The target was a transcriptional regulator from Actinomycetes, possibly a single domain of it.

Target sequence: MRLGILVILAEIPECAFATMRDELHLSDGNLNRHVQVLVDAGLVDVTKGYEGKRPRTWLKLTPNGRRALKAELRTLEELTNRLRSVGLEP

Starting antibody Fv, with heavy (HC) and light (LC) chains each numbered sequentially: VH: EVQLQESGPSLVKPSQTLSLTCSVTGVSITDERWNWIRKFPGNKFEYMGYISLFGSTYYNPSLKSRISFTRDTSKNQFYLKLNSVTTEDTATYYCAIDDLDIWGAGTTVTVSS VL: DVVMTQSPVSLPVSLGDQASISCRSSQSLVNSNGDNYLHWFLQKPGQSPKLLIYKASNRYSGVPDRFSGSGSGTDFTFKISRVEAEDLGVYFCFQNSRSPYTFGGGTKLEIK

Co-folded model of the target and the binder:
Amino acid sequence: MRLGILVILAEIPECAFATMRDELHLSDGNLNRHVQVLVDAGLVDVTKGYEGKRPRTWLKLTPNGRRALKAELRTLEELTNRLRSVGLEP
Amino acid sequence: EVQLQESGPSLVKPSQTLSLTCSVTGVSITDERWNWIRKFPGNKFEYMGYISLFGSTYYNPSLKSRISFTRDTSKNQFYLKLNSVTTEDTATYYCAIDDLDIWGAGTTVTVSS
Amino acid sequence: DVVMTQSPVSLPVSLGDQASISCRSSQSLVNSNGDNYLHWFLQKPGQSPKLLIYKASNRYSGVPDRFSGSGSGTDFTFKISRVEAEDLGVYFCFQNSRSPYTFGGGTKLEIK
């Protein structure tokens, strides 16, 4: 689940909390719990403000979050390539 | 020790496409976010957008239909294309790493007939 | 768009004076951790901009401690405790809290 949050945030500069919740089909409580873990790890930042008079919350990757996601995606790509090459000669 | 250098034409005619190159040393361009910024006459800066370490792009909505970014990882370079330029695109263009931590020297582009 | 309003436009000083520059944003720049997405740059004549202060109050690597930043939310201040000749140029605030990211109009620090 947390990888899914990071991937969405990799594609846009900021994402509204409600948009992320709806995209991932999560409850407010579930998304907030995952986001807090990512904030505590220094990978995601949360900003609050207003759109008109309506309060809004935005999520974004930190520089450390961008690097952590890149490293994770590289690892997954390497593992996938190794699985596809199983049974091939060295 | 990260260094950035912009290059490209200093003069472009209206309606043409402006193409700029940022050459990077000291770090792989696939490891960082890369930005374009321009400064107009009169000390006004405009953030133009970025190409991310994932290859995804963000463009300032003021430029959205005219601008594109690409990169060439084998040359450690990234590029700006700005279509259909006018005299209002006359500016000094800068590239920068991450959250604008380090900037290139800048290249001045004049759009004139 | 988040509007960044910088004052003064020009700041004449004598060497050794304190200098103070204000930057105000049209929306709050603070995140849930108390960090502010507000940064300060200096562009000296003929040079590219240099980052001095990031996240409102943190000096970038190699920046002398006579430079400082403070503030939170919408009101931010940049200060030089003792102006030196090498500090002259144009100072800019910049926000990257919400896209499109925006700069202040600049403050020219000059000798009177």

All structures and effects on binding described here were computed, not measured.

## Trial 1: LC 33 and 35

Model output for LC N33R+D35E showed improved binding to the target. In CDR-L1, LC N33 had only grazed target V39 and D45. The longer, positive arginine hydrogen-bonded to the backbone of target V39 and V44 and formed a salt bridge with D45, which probably explained the gain. LC D35 had made no steady contact, and E35 brought a like charge near target D45. Both substitutions entered the baseline.

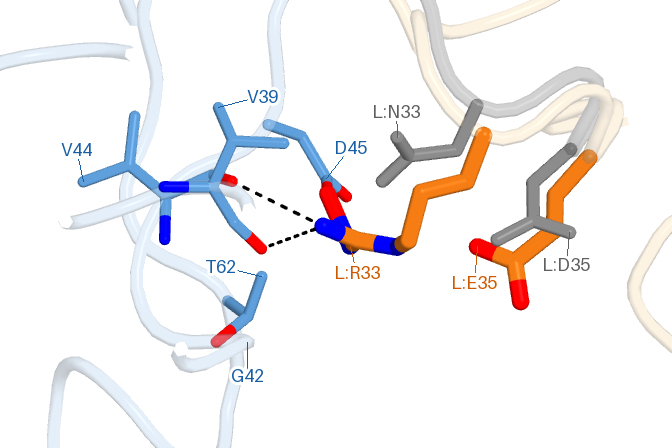
LC N33R+D35E near target V39, V44 and D45, with old side chains gray, new ones orange and target residues blue. In every panel, a dashed line is a polar contact in that particular model; some don't hold up in repeat predictions, and the text doesn't count them.

## Trial 2: LC 33 and 98

The LC R33N+R98Y variant was predicted to bind the target far worse, and was dropped. It could not be docked reliably, so only the old contacts offered clues. The reversion removed the arginine that had reached target V39, V44 and D45. In CDR-L3, LC R98 had hydrogen-bonded to the backbone of target Y50 and lain against W58, where a rigid ring might have fitted poorly.

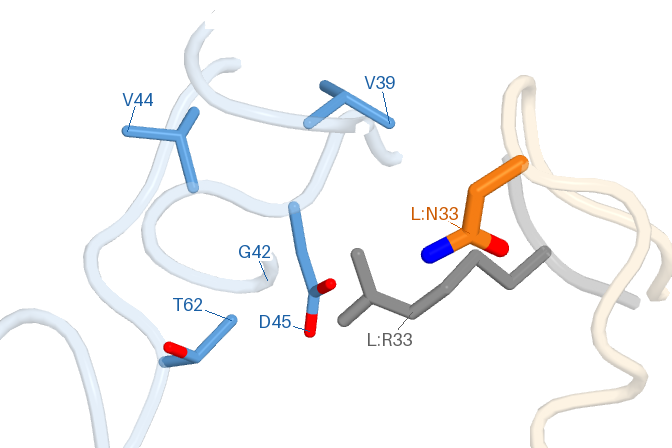
LC R33N beside target V39, V44 and D45.

## Trial 3: HC 53 and LC 101

When HC L53F+LC Y101S was modeled, the complex was strongly destabilized, leaving no dependable pose. HC L53, in CDR-H2, had rested against R66 and K70 on a target helix, and phenylalanine may have been too bulky there. LC Y101, in CDR-L3, had hydrogen-bonded to target E14, probably beyond a serine's reach. The baseline stood.

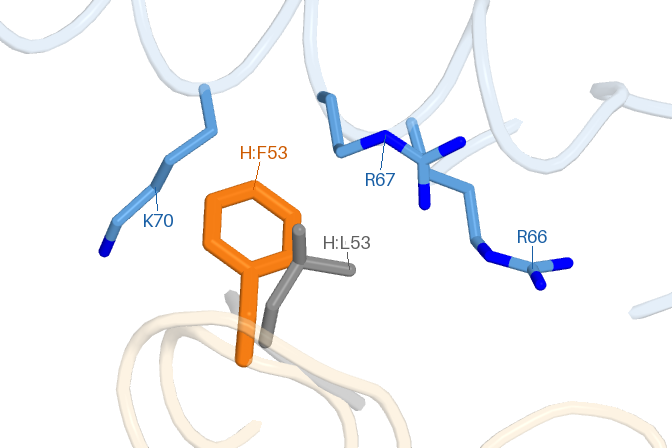
HC L53F overlaid on the baseline pose, with target R66, R67 and K70.

## Trial 4: HC 52 and LC 96

In silico, HC S52K+LC N96E sharply lowered the expected affinity, and neither substitution was kept. No convincing complex emerged. HC S52 had sat at the edge of contact with target A10, perhaps with too little room for lysine. LC N96 had bonded to target K60 through its backbone, which glutamate could also do, so that contact did not explain the loss.

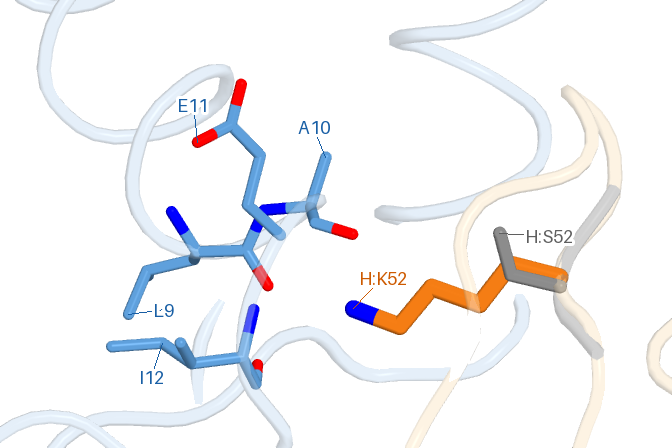
HC S52K placed on the baseline pose, next to target A10 and E11.

## Trial 5: HC 98, LC 31 and 97

The predicted interaction between the target and the HC D98E+LC N31G+S97V variant benefited. In CDR-H3, HC D98 had hardly reached target R66 and R67, whereas glutamate, one carbon longer, formed salt bridges with both. LC V97 kept the serine's backbone bond to target K60 and added packing against T47.

LC G31 gave up the asparagine's hydrogen bond to target D45, but neighboring LC S32 gained bonds to that residue, and LC Q27 settled against target Y50. LC R33 lost its salt bridge and its bond to target V44, while LC E35 no longer sat close to target D45. The new salt bridges and packing plausibly outweighed the losses, though no substitution could be credited alone. All three were carried forward.

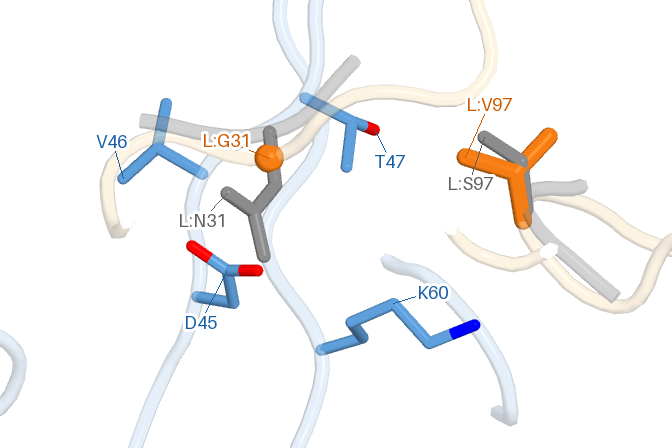
LC S97V and N31G against target D45, V46, T47 and K60.

## Trial 6: LC 33, 97 and 98

For binding to the target, LC R33N+V97L+R98Y was predicted to be very harmful, and the baseline stayed. The variant had no reliable placement. LC R33 had contacted target V39, G42 and D45, LC V97 had packed against T47, and LC R98 had touched T47 and W58. The repeat of R33N+R98Y from trial 2 cast suspicion on that pair and revealed little about V97L.

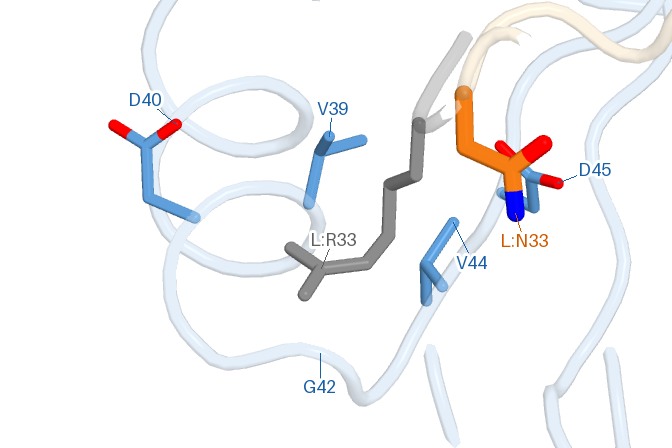
LC R33N superimposed on the baseline pose, with target V39, G42 and D45.

## Trial 7: LC 96 and 98

Model output for LC N96Y+R98L indicated better binding, and this variant became the baseline. LC Y96 kept the backbone bond to target K60 and added no contact. LC L98 lost the arginine's hydrogen bond to target T47 but packed against both W58 and E14, suggesting that a medium-sized nonpolar side chain suited the surface beside the tryptophan. Elsewhere, HC T30 gained a backbone bond to target K70, LC S99 packed against P13, and HC D31 lost its salt bridge with R74.

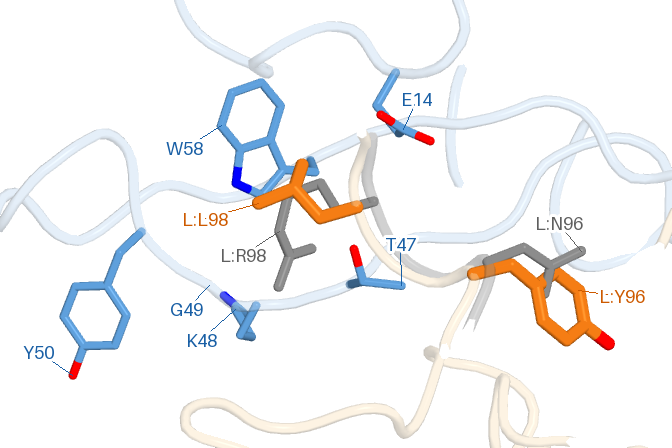
LC R98L+N96Y with target E14, T47, Y50 and W58.

## Trial 8: HC 53 and LC 98

The HC L53S+LC L98Y variant was expected to bind much more weakly and was discarded. Its position on the target was unresolved. Serine would have offered little of the leucine's packing against the aliphatic stems of target R66 and K70. Tyrosine at LC 98, near target E14 and W58, again coincided with a lost pose, though again alongside another substitution.

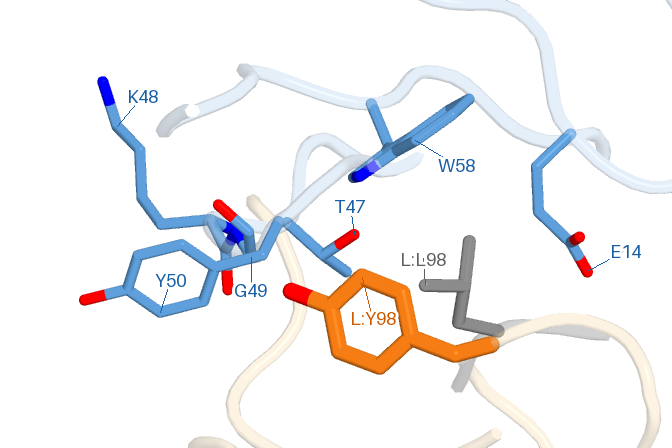
LC L98Y laid onto the baseline pose, beside target E14 and W58.

## Trial 9: HC 54, LC 96 and 99

When HC F54L+LC Y96Q+S99L was modeled, the complex was greatly destabilized, so the baseline was retained. HC F54 had nestled among target A10, R66, L69, K70 and L73. Leucine touched only E11, and neighboring HC L53 lost contacts too, suggesting that the ring had anchored CDR-H2. LC L99 still packed against target P13 but lost the serine's hydrogen bonds to E14, while LC Q96 preserved the backbone bond to K60. New contacts from CDR-H1 to target K70 and P13 evidently did not compensate.

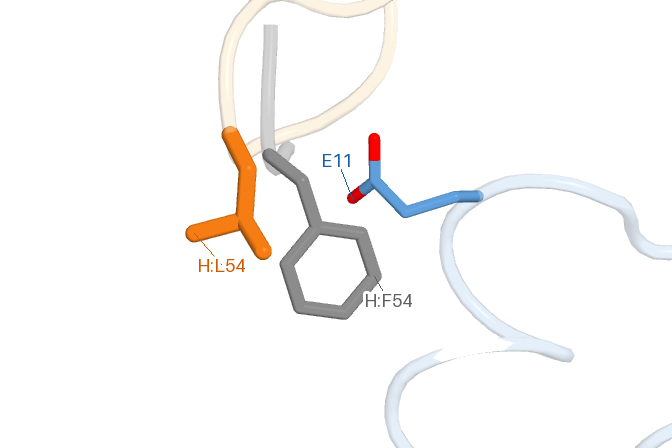
HC F54L near target E11, with the earlier binder laid onto the variant's pose.

## Trial 10: HC 33 and LC 101

In silico, HC R33W+LC Y101L was expected to reduce affinity severely, and it was not adopted. Tryptophan in CDR-H1 removed a like-charge pairing with target R66, packed against A10, P13 and R66, and bonded to the A10 backbone. However, LC L101 had no hydroxyl to bond with target E14 and made no steady contact. HC L53 also lost its packing on target R66 and its backbone bond to K70. Either the missing hydroxyl or a rearrangement around the bulky tryptophan could have been responsible.

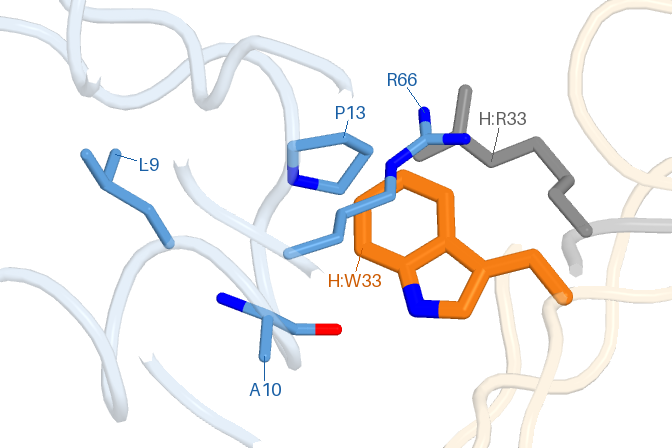
HC R33W among target A10, P13 and R66.

## Trial 11: HC 98 and LC 31

The computed interaction between the target and the HC E98R+LC G31R variant suffered badly, with no credible pose, and the baseline held. HC E98 had paired with target R66 and R67, which an arginine would be expected to repel. LC G31 had skimmed target strand residues D45, V46 and T47, where so long a side chain may not have fitted.

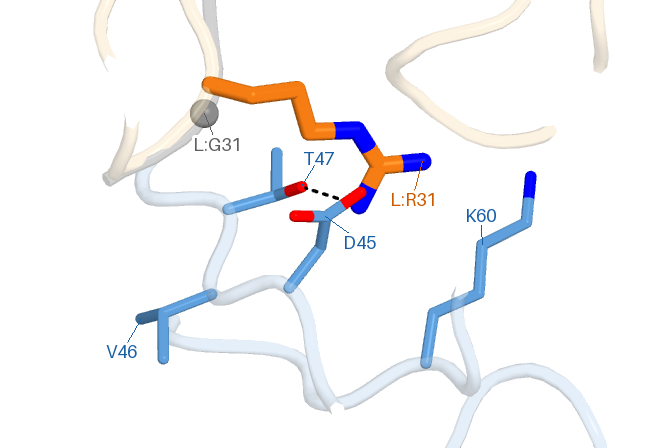
LC G31R alongside target D45, V46 and T47.

## Trial 12: LC 30 and 98

For binding to the target, LC V30T+L98I was predicted to be harmful, and it was set aside. LC T30 lost the valine's marginal contact with target T47, while LC I98 packed against E14 and W58 as leucine had. LC Q27 lost its packing on target G49, and LC E35 again lay near the like charge of target D45. These small shifts in CDR-L1 offered only a tentative explanation.

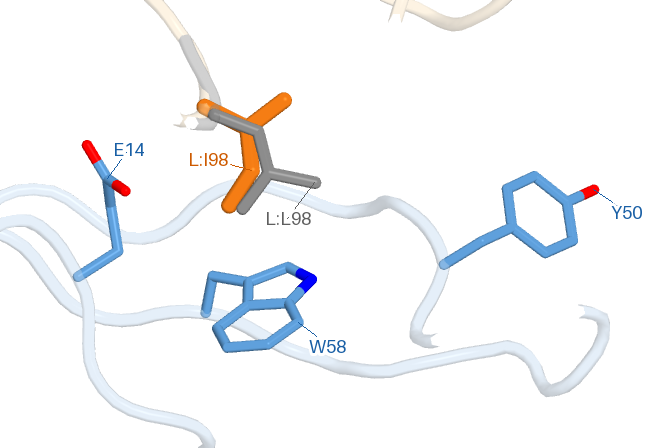
LC L98I next to target E14, Y50 and W58.

## Trial 13: HC 53 and LC 101

Model output for HC L53F+LC Y101R showed heavily impaired binding and no trustworthy pose, leaving the baseline unchanged. Arginine might in principle have paired with target E14 in place of the tyrosine's hydrogen bond, but fared no better than serine had in trial 3. Both trials included HC L53F, beside target R66 and K70, so the two positions could not be separated.

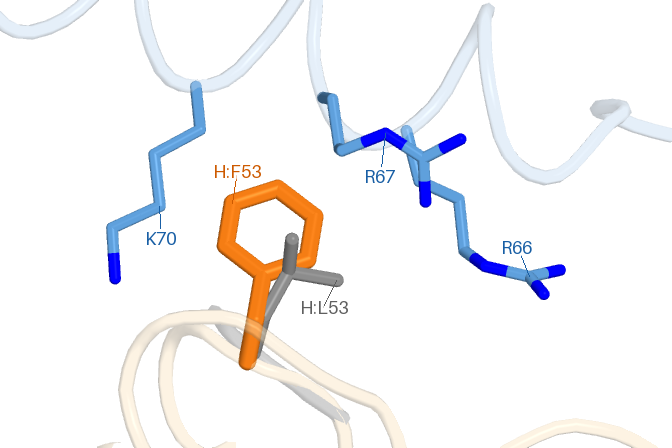
HC L53F set on the baseline pose, facing target R66, R67 and K70.

## Trial 14: HC 53 and 98, LC 33

The HC L53I+E98D+LC R33N variant was predicted to bind worse and was not kept. HC I53 still packed against target R66 and K70 but lost the backbone bond to K70, and HC F54 lost its packing on R66. The shorter HC D98 formed neither salt bridge, consistent with a need for glutamate's reach. LC N33 retained contact with target D45 but not with V39 or G42. A pose survived despite R33N, which pointed toward LC R98Y as a contributor in trials 2 and 6.

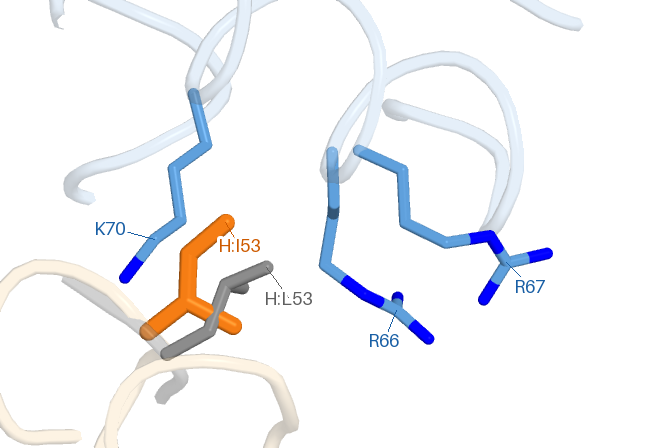
HC L53I against target R66, R67 and K70.

## Trial 15: HC 32, LC 33 and 37

When HC E32D+LC R33S+Y37D was modeled, the complex was severely destabilized and could not be placed with confidence, so the variant was dropped. LC Y37, in CDR-L1, had hydrogen-bonded to target D45 and packed against D45 and K60. Aspartate removed the ring and would have set one acid beside another. Serine at LC 33 was probably too short to reach target V39, while HC E32 had only brushed target R67.

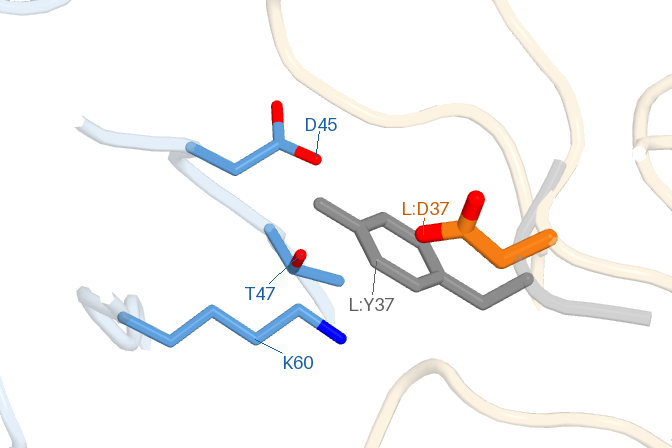
LC Y37D near target D45, T47 and K60.

## The best design and what the predictions favored

The trial 7 design was the best overall. It carried HC D98E and LC N31G+N33R+D35E+N96Y+S97V+R98L, had a confidently modeled interface, and was predicted to bind far better than the starting antibody.

Final sequence: VH: EVQLQESGPSLVKPSQTLSLTCSVTGVSITDERWNWIRKFPGNKFEYMGYISLFGSTYYNPSLKSRISFTRDTSKNQFYLKLNSVTTEDTATYYCAIEDLDIWGAGTTVTVSS VL: DVVMTQSPVSLPVSLGDQASISCRSSQSLVGSRGENYLHWFLQKPGQSPKLLIYKASNRYSGVPDRFSGSGSGTDFTFKISRVEAEDLGVYFCFQYVLSPYTFGGGTKLEIK

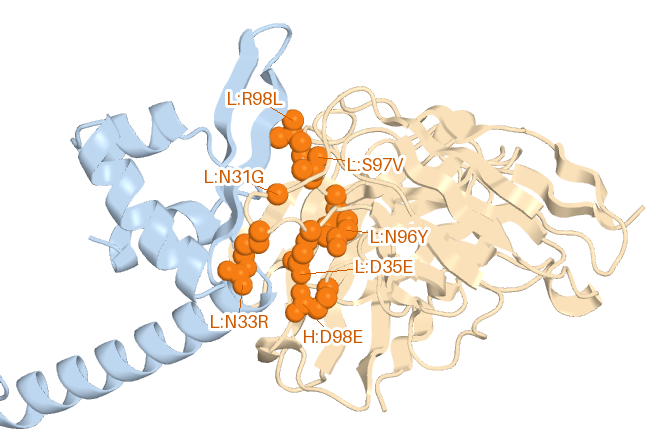
The whole final complex, with the target pale blue, the binder pale orange and side chains that differ from the start as orange spheres.

On the target's helices, the predictions favored acids facing R66 and R67: glutamate at HC 98, long enough to reach both, and aspartate at HC 99 paired with R66. They also favored leucine at HC 53 against R66 and K70, and phenylalanine at HC 54 in the patch around A10, L69 and L73.

Along the target's strands, they favored hydrogen-bonding partners for D45 (LC S32 and Y37), room left by glycine at LC 31, and an arginine at LC 33 reaching the V39 backbone. Modest nonpolar side chains suited target T47 and W58, namely valine at LC 97 and leucine at LC 98. The target's P13–E14 loop was met by packing from HC Y50 and Y58 and by the hydroxyls of LC S99 and Y101.

The predictions disfavored a positive charge at HC 98, an acid at LC 37, lysine at HC 52, tyrosine at LC 98, shorter side chains at LC 33, and the replacements tried for HC L53, HC F54 and LC Y101. Every substitution was tested in combination, so these preferences remained inferences.